Scientist: The target is an XRE family transcriptional regulator from Eubacteriales: MKLVPYGKRLIKLRGNRSQAEVAKAVGIATSTLGMYETEQRVPRDSTKIALAKYYKTTVQKIFLPKMSHKVT

The starting antibody Fv, numbered sequentially along each chain, is: VH: EVQLVESGGGLVQPGGSLRLSCAASGFTFSDYPMHWVRQAPGKGLEWVASIGPYTGGSSYADSVKGRFTISADTSKNTAYLQMNSLRAEDTAVYYCARDYTSDDDEGGDGGSYFGYWGQGTLVTVSS VL: DIQMTQSPSSLSASVGDRVTITCRASQSISKYLAWYQQKPGKAPKLLIYSASSLASGVPSRFSGSRSGTDFTLTISSLQPEDFATYYCQQVYDFPFTFGQGTKVEIK

The two are predicted to dock like this:
Amino acid sequence: MKLVPYGKRLIKLRGNRSQAEVAKAVGIATSTLGMYETEQRVPRDSTKIALAKYYKTTVQKIFLPKMSHKVT
Amino acid sequence: EVQLVESGGGLVQPGGSLRLSCAASGFTFSDYPMHWVRQAPGKGLEWVASIGPYTGGSSYADSVKGRFTISADTSKNTAYLQMNSLRAEDTAVYYCARDYTSDDDEGGDGGSYFGYWGQGTLVTVSS
Amino acid sequence: DIQMTQSPSSLSASVGDRVTITCRASQSISKYLAWYQQKPGKAPKLLIYSASSLASGVPSRFSGSRSGTDFTLTISSLQPEDFATYYCQQVYDFPFTFGQGTKVEIK
């Protein structure tokens, strides 16, 4: 099983919404969201929480590696 | 002390290539986005490219997209700008810059402000 | 692209003067604006980030303010070392764009 980078998860969660719409909702610059999605910057914990809250998911589901089911 | 030192500028003919280097010290290189900004003689500032040194994720100004490549080597604490297919309008002093804060630093607002700059290196594209 | 329009393009002032430079964004950029100082032959120096926050080591005579898409850099009492060119920059969206600059000259 291949780990999915958090930047790609952020792009998928955003879907058809603009970067500007999401960035405004979480209180960051549009370019900064773009930098997160291309992994040029790593969000601080407060921004990780805001993104997770906005996308109605958890920080863990966005930013942490997924566990392999093969081990169990 | 944060230090950024550019090198690799010089005189080159149109259509030629140069690689600029930005040697960094005094901070954890992989934690901060790096940028290239240029200034044509007697003119204002123009953003060229940005990179996250850890992942290599990058962004470019439209004027250089497809011709310039930004890269980073974390083992050497160095960012690079490979410039190909150079044109007369690429003549400028090229600065590298680092973000003022990382998102892990206290006091960040989620913006990418250029807090530290090198001395610049001159690129002249002339026949 | 977001255009940043500075005014004036240049000004002459005396030591001790209050100097005001303005920068207008072509669209909302929230607070995501920086001010830089550049002296001849030198790299730019960050003065103000987040529209109004003073960068480390910058004298308190420098201040920034925002009203909508209009941003102001103020030098409350101009000093000899403040004669330079000043640039605003938006960092709201790619491409990052600068104003054309304002040259502050000795009268």

Colleague: All structures here, and all judgments of whether a mutation helps, harms or preserves binding, are computed rather than measured.

Scientist: The first trial combines VH H35Y, S50R and D99F, one in each heavy-chain CDR. What do the original residues touch?

Colleague: The starting design has no reliable pose, so their partners are unknown. With these larger side chains it is less likely to bind, by the model. Its placement remains uncertain, so no contact explains the drop.

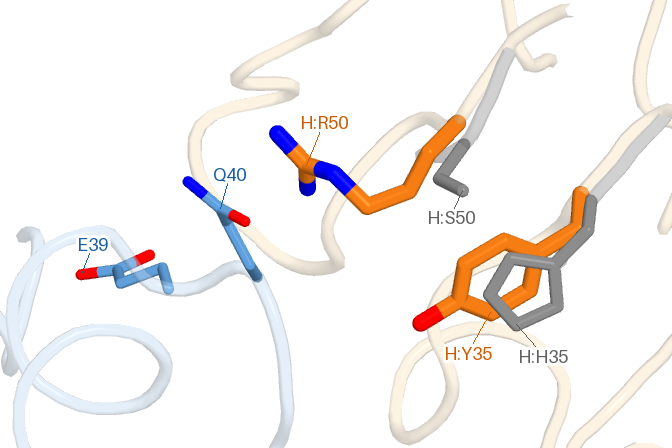
VH S50R and H35Y near target Glu39 and Gln40, with the old binder overlaid on the new pose, old side chains gray, new ones orange and target residues blue. Here and below, any dashes link polar atoms that lie close in one sampled model; the text counts only contacts that most of the models share.

Scientist: What about VH G57Q alone, in CDR-H2?

Colleague: Gly57 has no known partner either, and the model rates the mutant less likely to bind. No trustworthy pose emerges. Glutamine may restrict a loop that needs glycine's freedom, but that is conjecture.

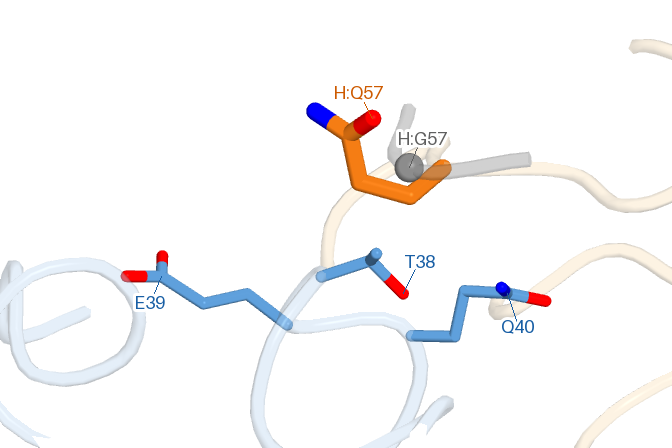
VH G57Q beside target Thr38, Glu39 and Gln40.

Scientist: Next come VH T55N, G57S and D103E, with VL F94H.

Colleague: These sit in CDR-H2, H3 and L3, with no established contacts. Predicted chances of binding fall. The complex is still unresolved, and no mutation can be singled out.

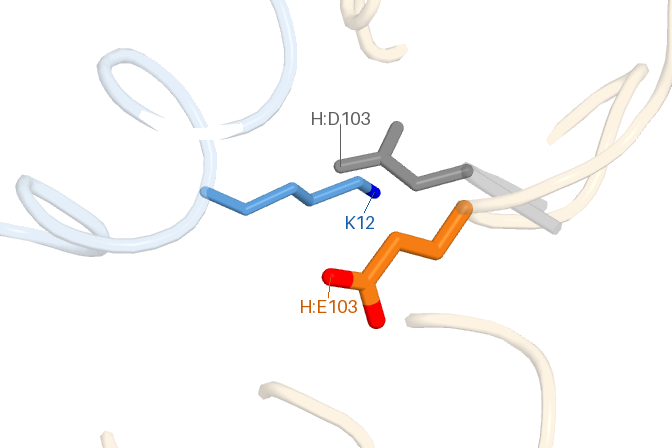
VH D103E near target Lys12, with the old binder overlaid on the new pose.

Scientist: And VH S50L, G110L and G111M?

Colleague: They replace a CDR-H2 serine and two CDR-H3 glycines, none reliably placed against the target. By the model, binding is about as likely as before. The added hydrophobic bulk settles no pose, and the start remains the baseline.

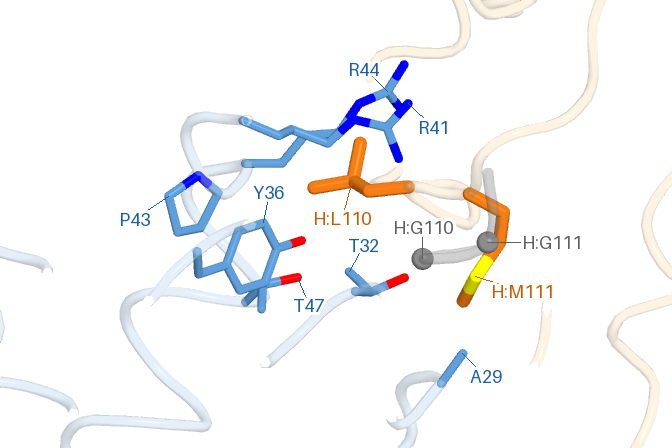
VH G110L and G111M among target residues including Thr32, Tyr36, Arg41 and Arg44.

Scientist: Suppose we combine VH G52T and G57S with VL F94L and F96I.

Colleague: That removes two CDR-H2 glycines and two CDR-L3 rings, all with unknown partners. The design comes out less likely to bind in the model. Lost flexibility or lost aromatic surface could matter, but there is no dependable structure to tell us.

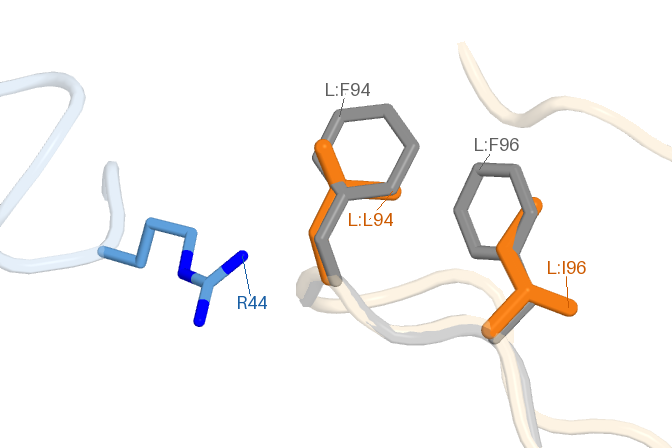
VL F94L and F96I near target Arg44, with the old binder overlaid on the new pose.

Scientist: What does VL Y92P do?

Colleague: It replaces a CDR-L3 tyrosine whose contacts are undetermined. Binding becomes less likely, the model says, and the pose stays uncertain. Proline stiffens the backbone and has no amide hydrogen to donate, either of which might suit this loop poorly.

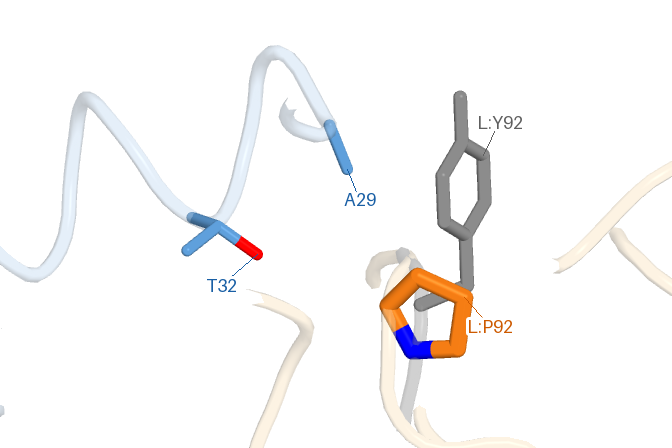
VL Y92P near target Ala29 and Thr32, with the old binder overlaid on the new pose.

Scientist: And VL Y92G, at the same position?

Colleague: Starting from that same tyrosine, this design is more likely to bind, by the model, and becomes the baseline. A credible pose appears, with Gly92 hydrogen bonding backbone to backbone with target Thr30 and Ser31, at the start of a helix. I infer that the ring obstructs this close approach, and that proline's constrained backbone is a poor way to clear it.

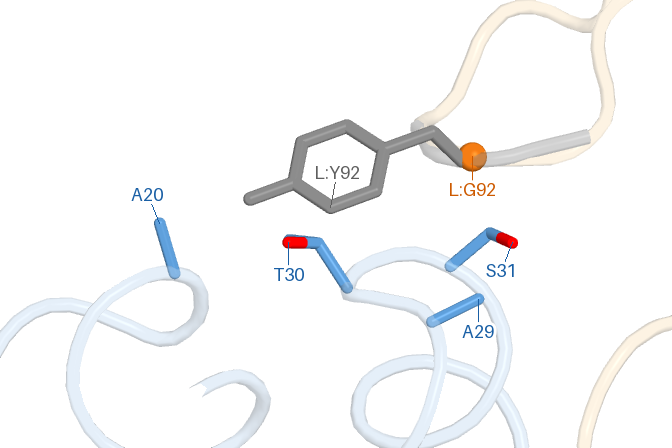
VL Y92G beside target Ala20, Ala29, Thr30 and Ser31.

Scientist: On that baseline, what about VH D105R?

Colleague: Asp105, in CDR-H3, hydrogen bonds through its backbone to target Arg44. Reversing its charge raises the modelled likelihood of binding, so Arg105 is carried forward. Yet it makes no lasting contact with the target, which leaves the gain unexplained. It may alter how this very acidic loop arranges itself.

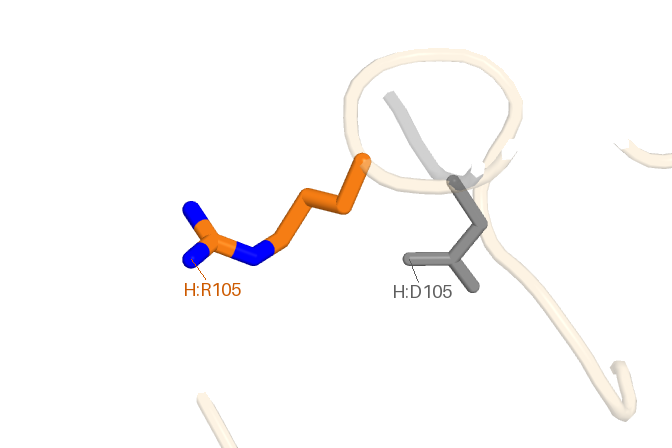
VH D105R, with no target residue close enough to be drawn.

Scientist: Now VH G57S by itself.

Colleague: Gly57 just grazes target Thr38 and Gln40. The serine version is less likely to bind, according to the model. Ser57 does rest against Thr38 and hydrogen bond to its backbone. Elsewhere, though, VH Asp103 loses its hydrogen bond to target Tyr36, its salt bridge with Arg41 and its packing against Pro43. In this setting the local gain seems to cost more than it brings.

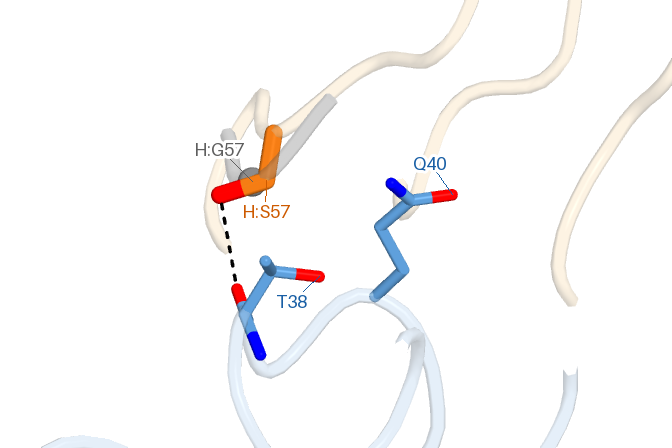
VH G57S beside target Thr38 and Gln40.

Scientist: How do VH S50R, T55K and G107K fare with VL Y32I?

Colleague: VH Ser50 and Gly107 only brush target Gln40 and Arg44, respectively. VH Thr55 lies against target Glu39 and hydrogen bonds to its backbone. VL Tyr32 covers target Ile28 and Ala29, bonding to the latter's backbone. The model finds this combination far less likely to bind, and the pose is no longer reliable. Removing two anchoring side chains could be responsible, as could adding positive charge near the target's arginines.

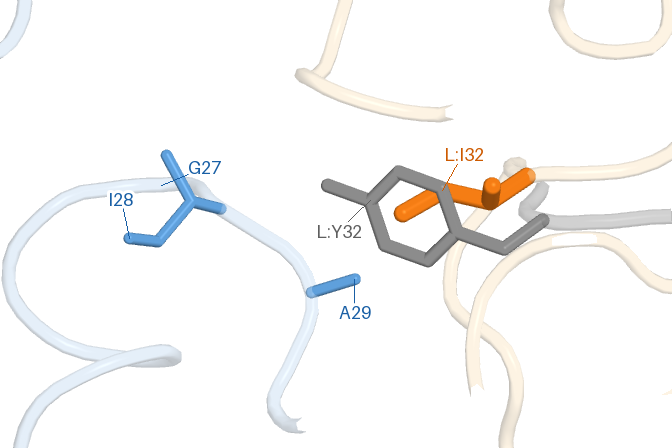
VL Y32I beside target Gly27, Ile28 and Ala29.

Scientist: Take VH Y54L and Y100R together with VL G92M.

Colleague: Neither VH tyrosine holds a stable contact, while VL Gly92 has its backbone bonds to target Thr30 and Ser31. Binding is more likely by the model, and all three mutations join the baseline. Met92 keeps those bonds and adds packing against target Ala29, so the position apparently has room for a flexible side chain. VH Leu54 and Arg100 make no persistent contact, and VH Gly108 loses a backbone bond to target Arg44. Methionine is a plausible contributor, though its effect is not isolated.

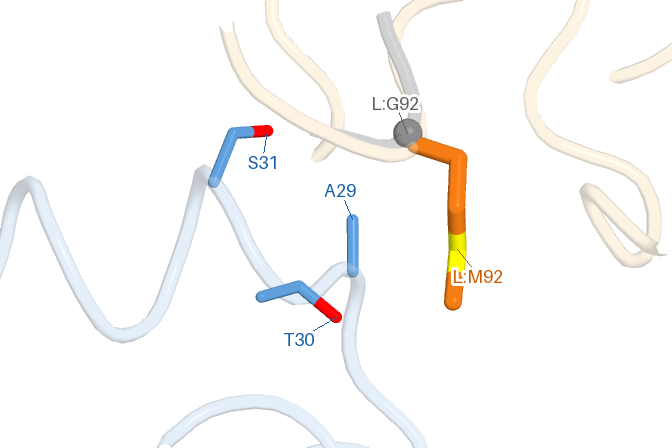
VL G92M beside target Ala29, Thr30 and Ser31.

Scientist: What happens with VH G52F, G57Y and R100M, plus VL M92Y?

Colleague: VH Gly52 skims target Gln40, Gly57 skims Thr38 and Gln40, and Arg100 has no regular partner. VL Met92 holds target Ala29 through Ser31. The predicted likelihood of binding drops sharply, and the model can no longer place the antibody with confidence. Restoring Tyr92 may bring back the obstruction, but rings in place of the CDR-H2 glycines could also crowd the target.

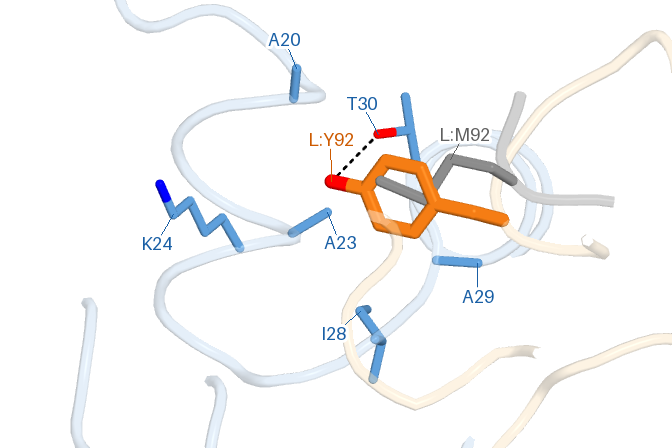
VL M92Y among target residues including Ile28, Ala29 and Thr30.

Scientist: Consider VH S50T, D103S and D104W, with VL Y32W.

Colleague: In this baseline, VH Ser50 sits at the edge of target Gln40, and Asp103 only lightly meets Arg41, Val42 and Arg44. VH Asp104 packs and forms a salt bridge with target Arg44, while VL Tyr32 retains its hold on Ile28 and Ala29. The mutant is much less likely to bind, by the model.

VH Thr50 grazes target Met35 and Gln40, Ser103 bonds to the backbone of Gln40 and Val42, and Trp104 leans on Val42. VH Asp99 gains a salt bridge with target Arg41. However, Asp104's salt bridge is gone, and VL Trp32 keeps the packing without tyrosine's hydrogen bond. Those losses may outweigh the additions.

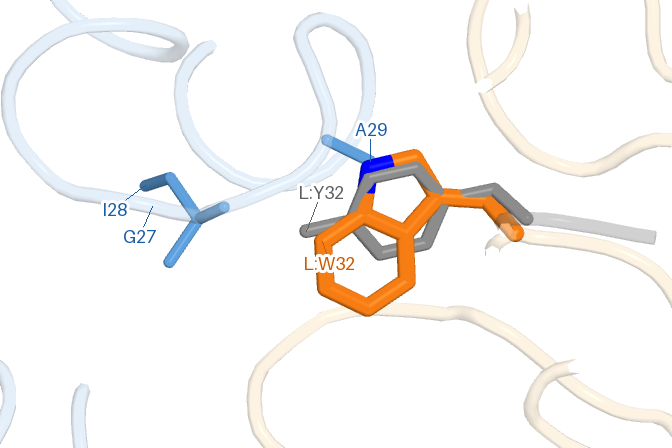
VL Y32W beside target Gly27, Ile28 and Ala29.

Scientist: And VH I51N, S58Q and D103V with VL D93H?

Colleague: VH Ile51 and Ser58 scarcely reach target Gln40, Asp103 has the same light contacts, and VL Asp93 rests on target Thr30. Here the model judges binding far less likely. VH Asn51 and Gln58 remain marginal, Val103 packs against target Arg44, and VL His93 still rests on Thr30. VH Asp99 again pairs with target Arg41. These contacts don't explain so large a fall. Losing negative charge near the arginines, or disturbing the packing beneath CDR-H2 at Ile51, might.

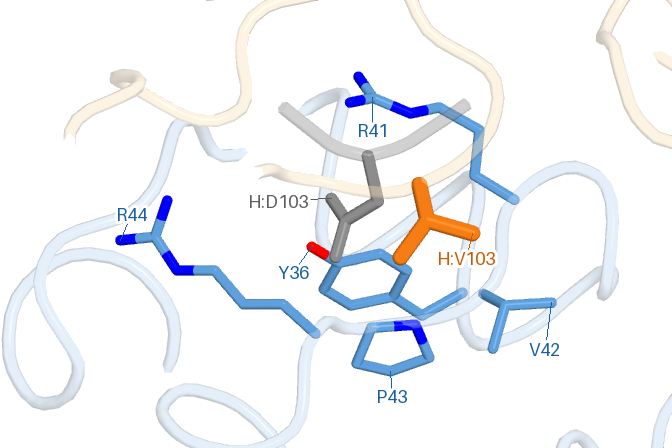
VH D103V among target Tyr36, Arg41, Val42, Pro43 and Arg44.

Scientist: What about VH Y32L, G57S and G108D with VL D93L?

Colleague: VH Tyr32, in CDR-H1, has no consistent contact. Gly57 grazes target Thr38 and Gln40, Gly108 grazes Arg44, and VL Asp93 lies against Thr30. This design is more likely to bind, by the model, and all four mutations are kept.

VH Ser57 packs on target Thr38 and bonds to its backbone, and VL Leu93 still contacts Thr30. VH Leu32 and Asp108 only brush target Gln40 and Arg44, respectively. Elsewhere, VH Asp99 pairs with target Arg41, and the backbones of VH Gly107 and Asp109 bond to Arg44 and Arg41. VH Gly110 loses its bond to Arg41, and VL Tyr32 its bond to Ala29. A better arranged CDR-H3 may be the reason, but no single mutation earns the credit. Ser57 hurts when tried alone on an earlier baseline, so it is either context dependent or offset by its companions.

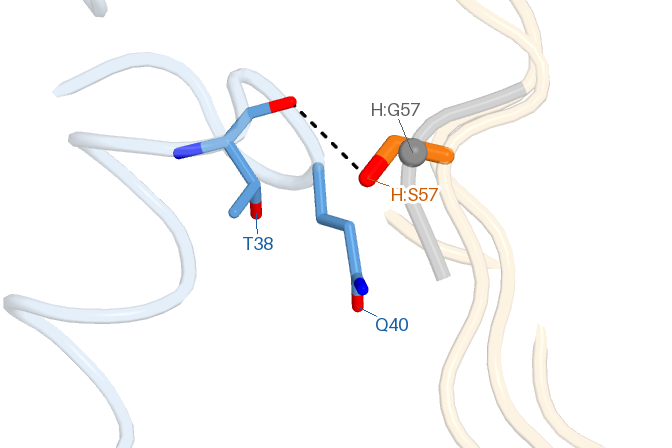
VH G57S beside target Thr38 and Gln40.

Scientist: Which design is best overall?

Colleague: That last one, which the model places confidently and rates far more likely to bind than the start. It carries VH Y32L, Y54L, G57S, Y100R, D105R and G108D, with VL Y92M and D93L.

Its sequence is: VH: EVQLVESGGGLVQPGGSLRLSCAASGFTFSDLPMHWVRQAPGKGLEWVASIGPLTGSSSYADSVKGRFTISADTSKNTAYLQMNSLRAEDTAVYYCARDRTSDDREGDDGGSYFGYWGQGTLVTVSS VL: DIQMTQSPSSLSASVGDRVTITCRASQSISKYLAWYQQKPGKAPKLLIYSASSLASGVPSRFSGSRSGTDFTLTISSLQPEDFATYYCQQVMLFPFTFGQGTKVEIK

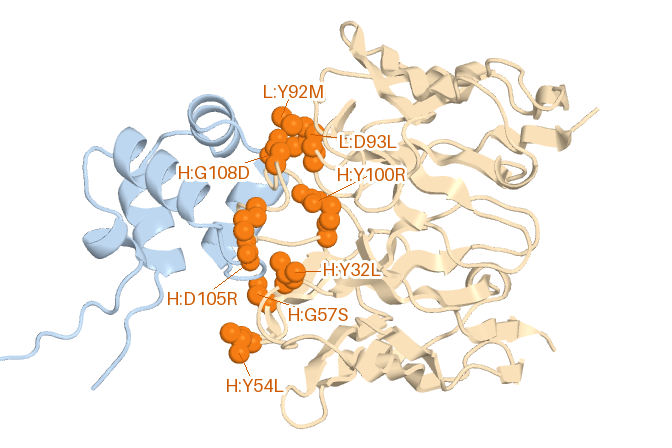
The whole final complex, with the target pale blue, the binder pale orange and side chains that differ from the start as orange spheres.

Scientist: So what does this target want from a binder?

Colleague: The predictions favor a close backbone fit at target Ala29 through Ser31. VL position 92 supplies it with glycine or flexible methionine, helped by the backbone of Val91. Around it, VL Tyr32 packs on target Ile28 and Ala29 and now bonds to the backbone of Gly27 and Ile28. VL Leu93 meets target Thr30, while Phe94 and Phe96 give nonpolar cover to Ser31 and Met35.

For the target's arginines, they favor an acidic, glycine-rich CDR-H3. VH Asp99 and Asp109 pair with Arg41, and Asp104 with Arg44, while Gly107, Gly110 and Gly111 contribute backbone hydrogen bonds. Target Thr38 through Gln40 is met by small hydroxyl side chains at VH Thr55, Ser57 and Ser59.

They disfavor tyrosine or proline at VL 92. More tentatively, since the evidence is mostly from combined mutations, avoid replacing VL Tyr32, removing VH Asp103 or Asp104, or putting large side chains at VH 52 and 57.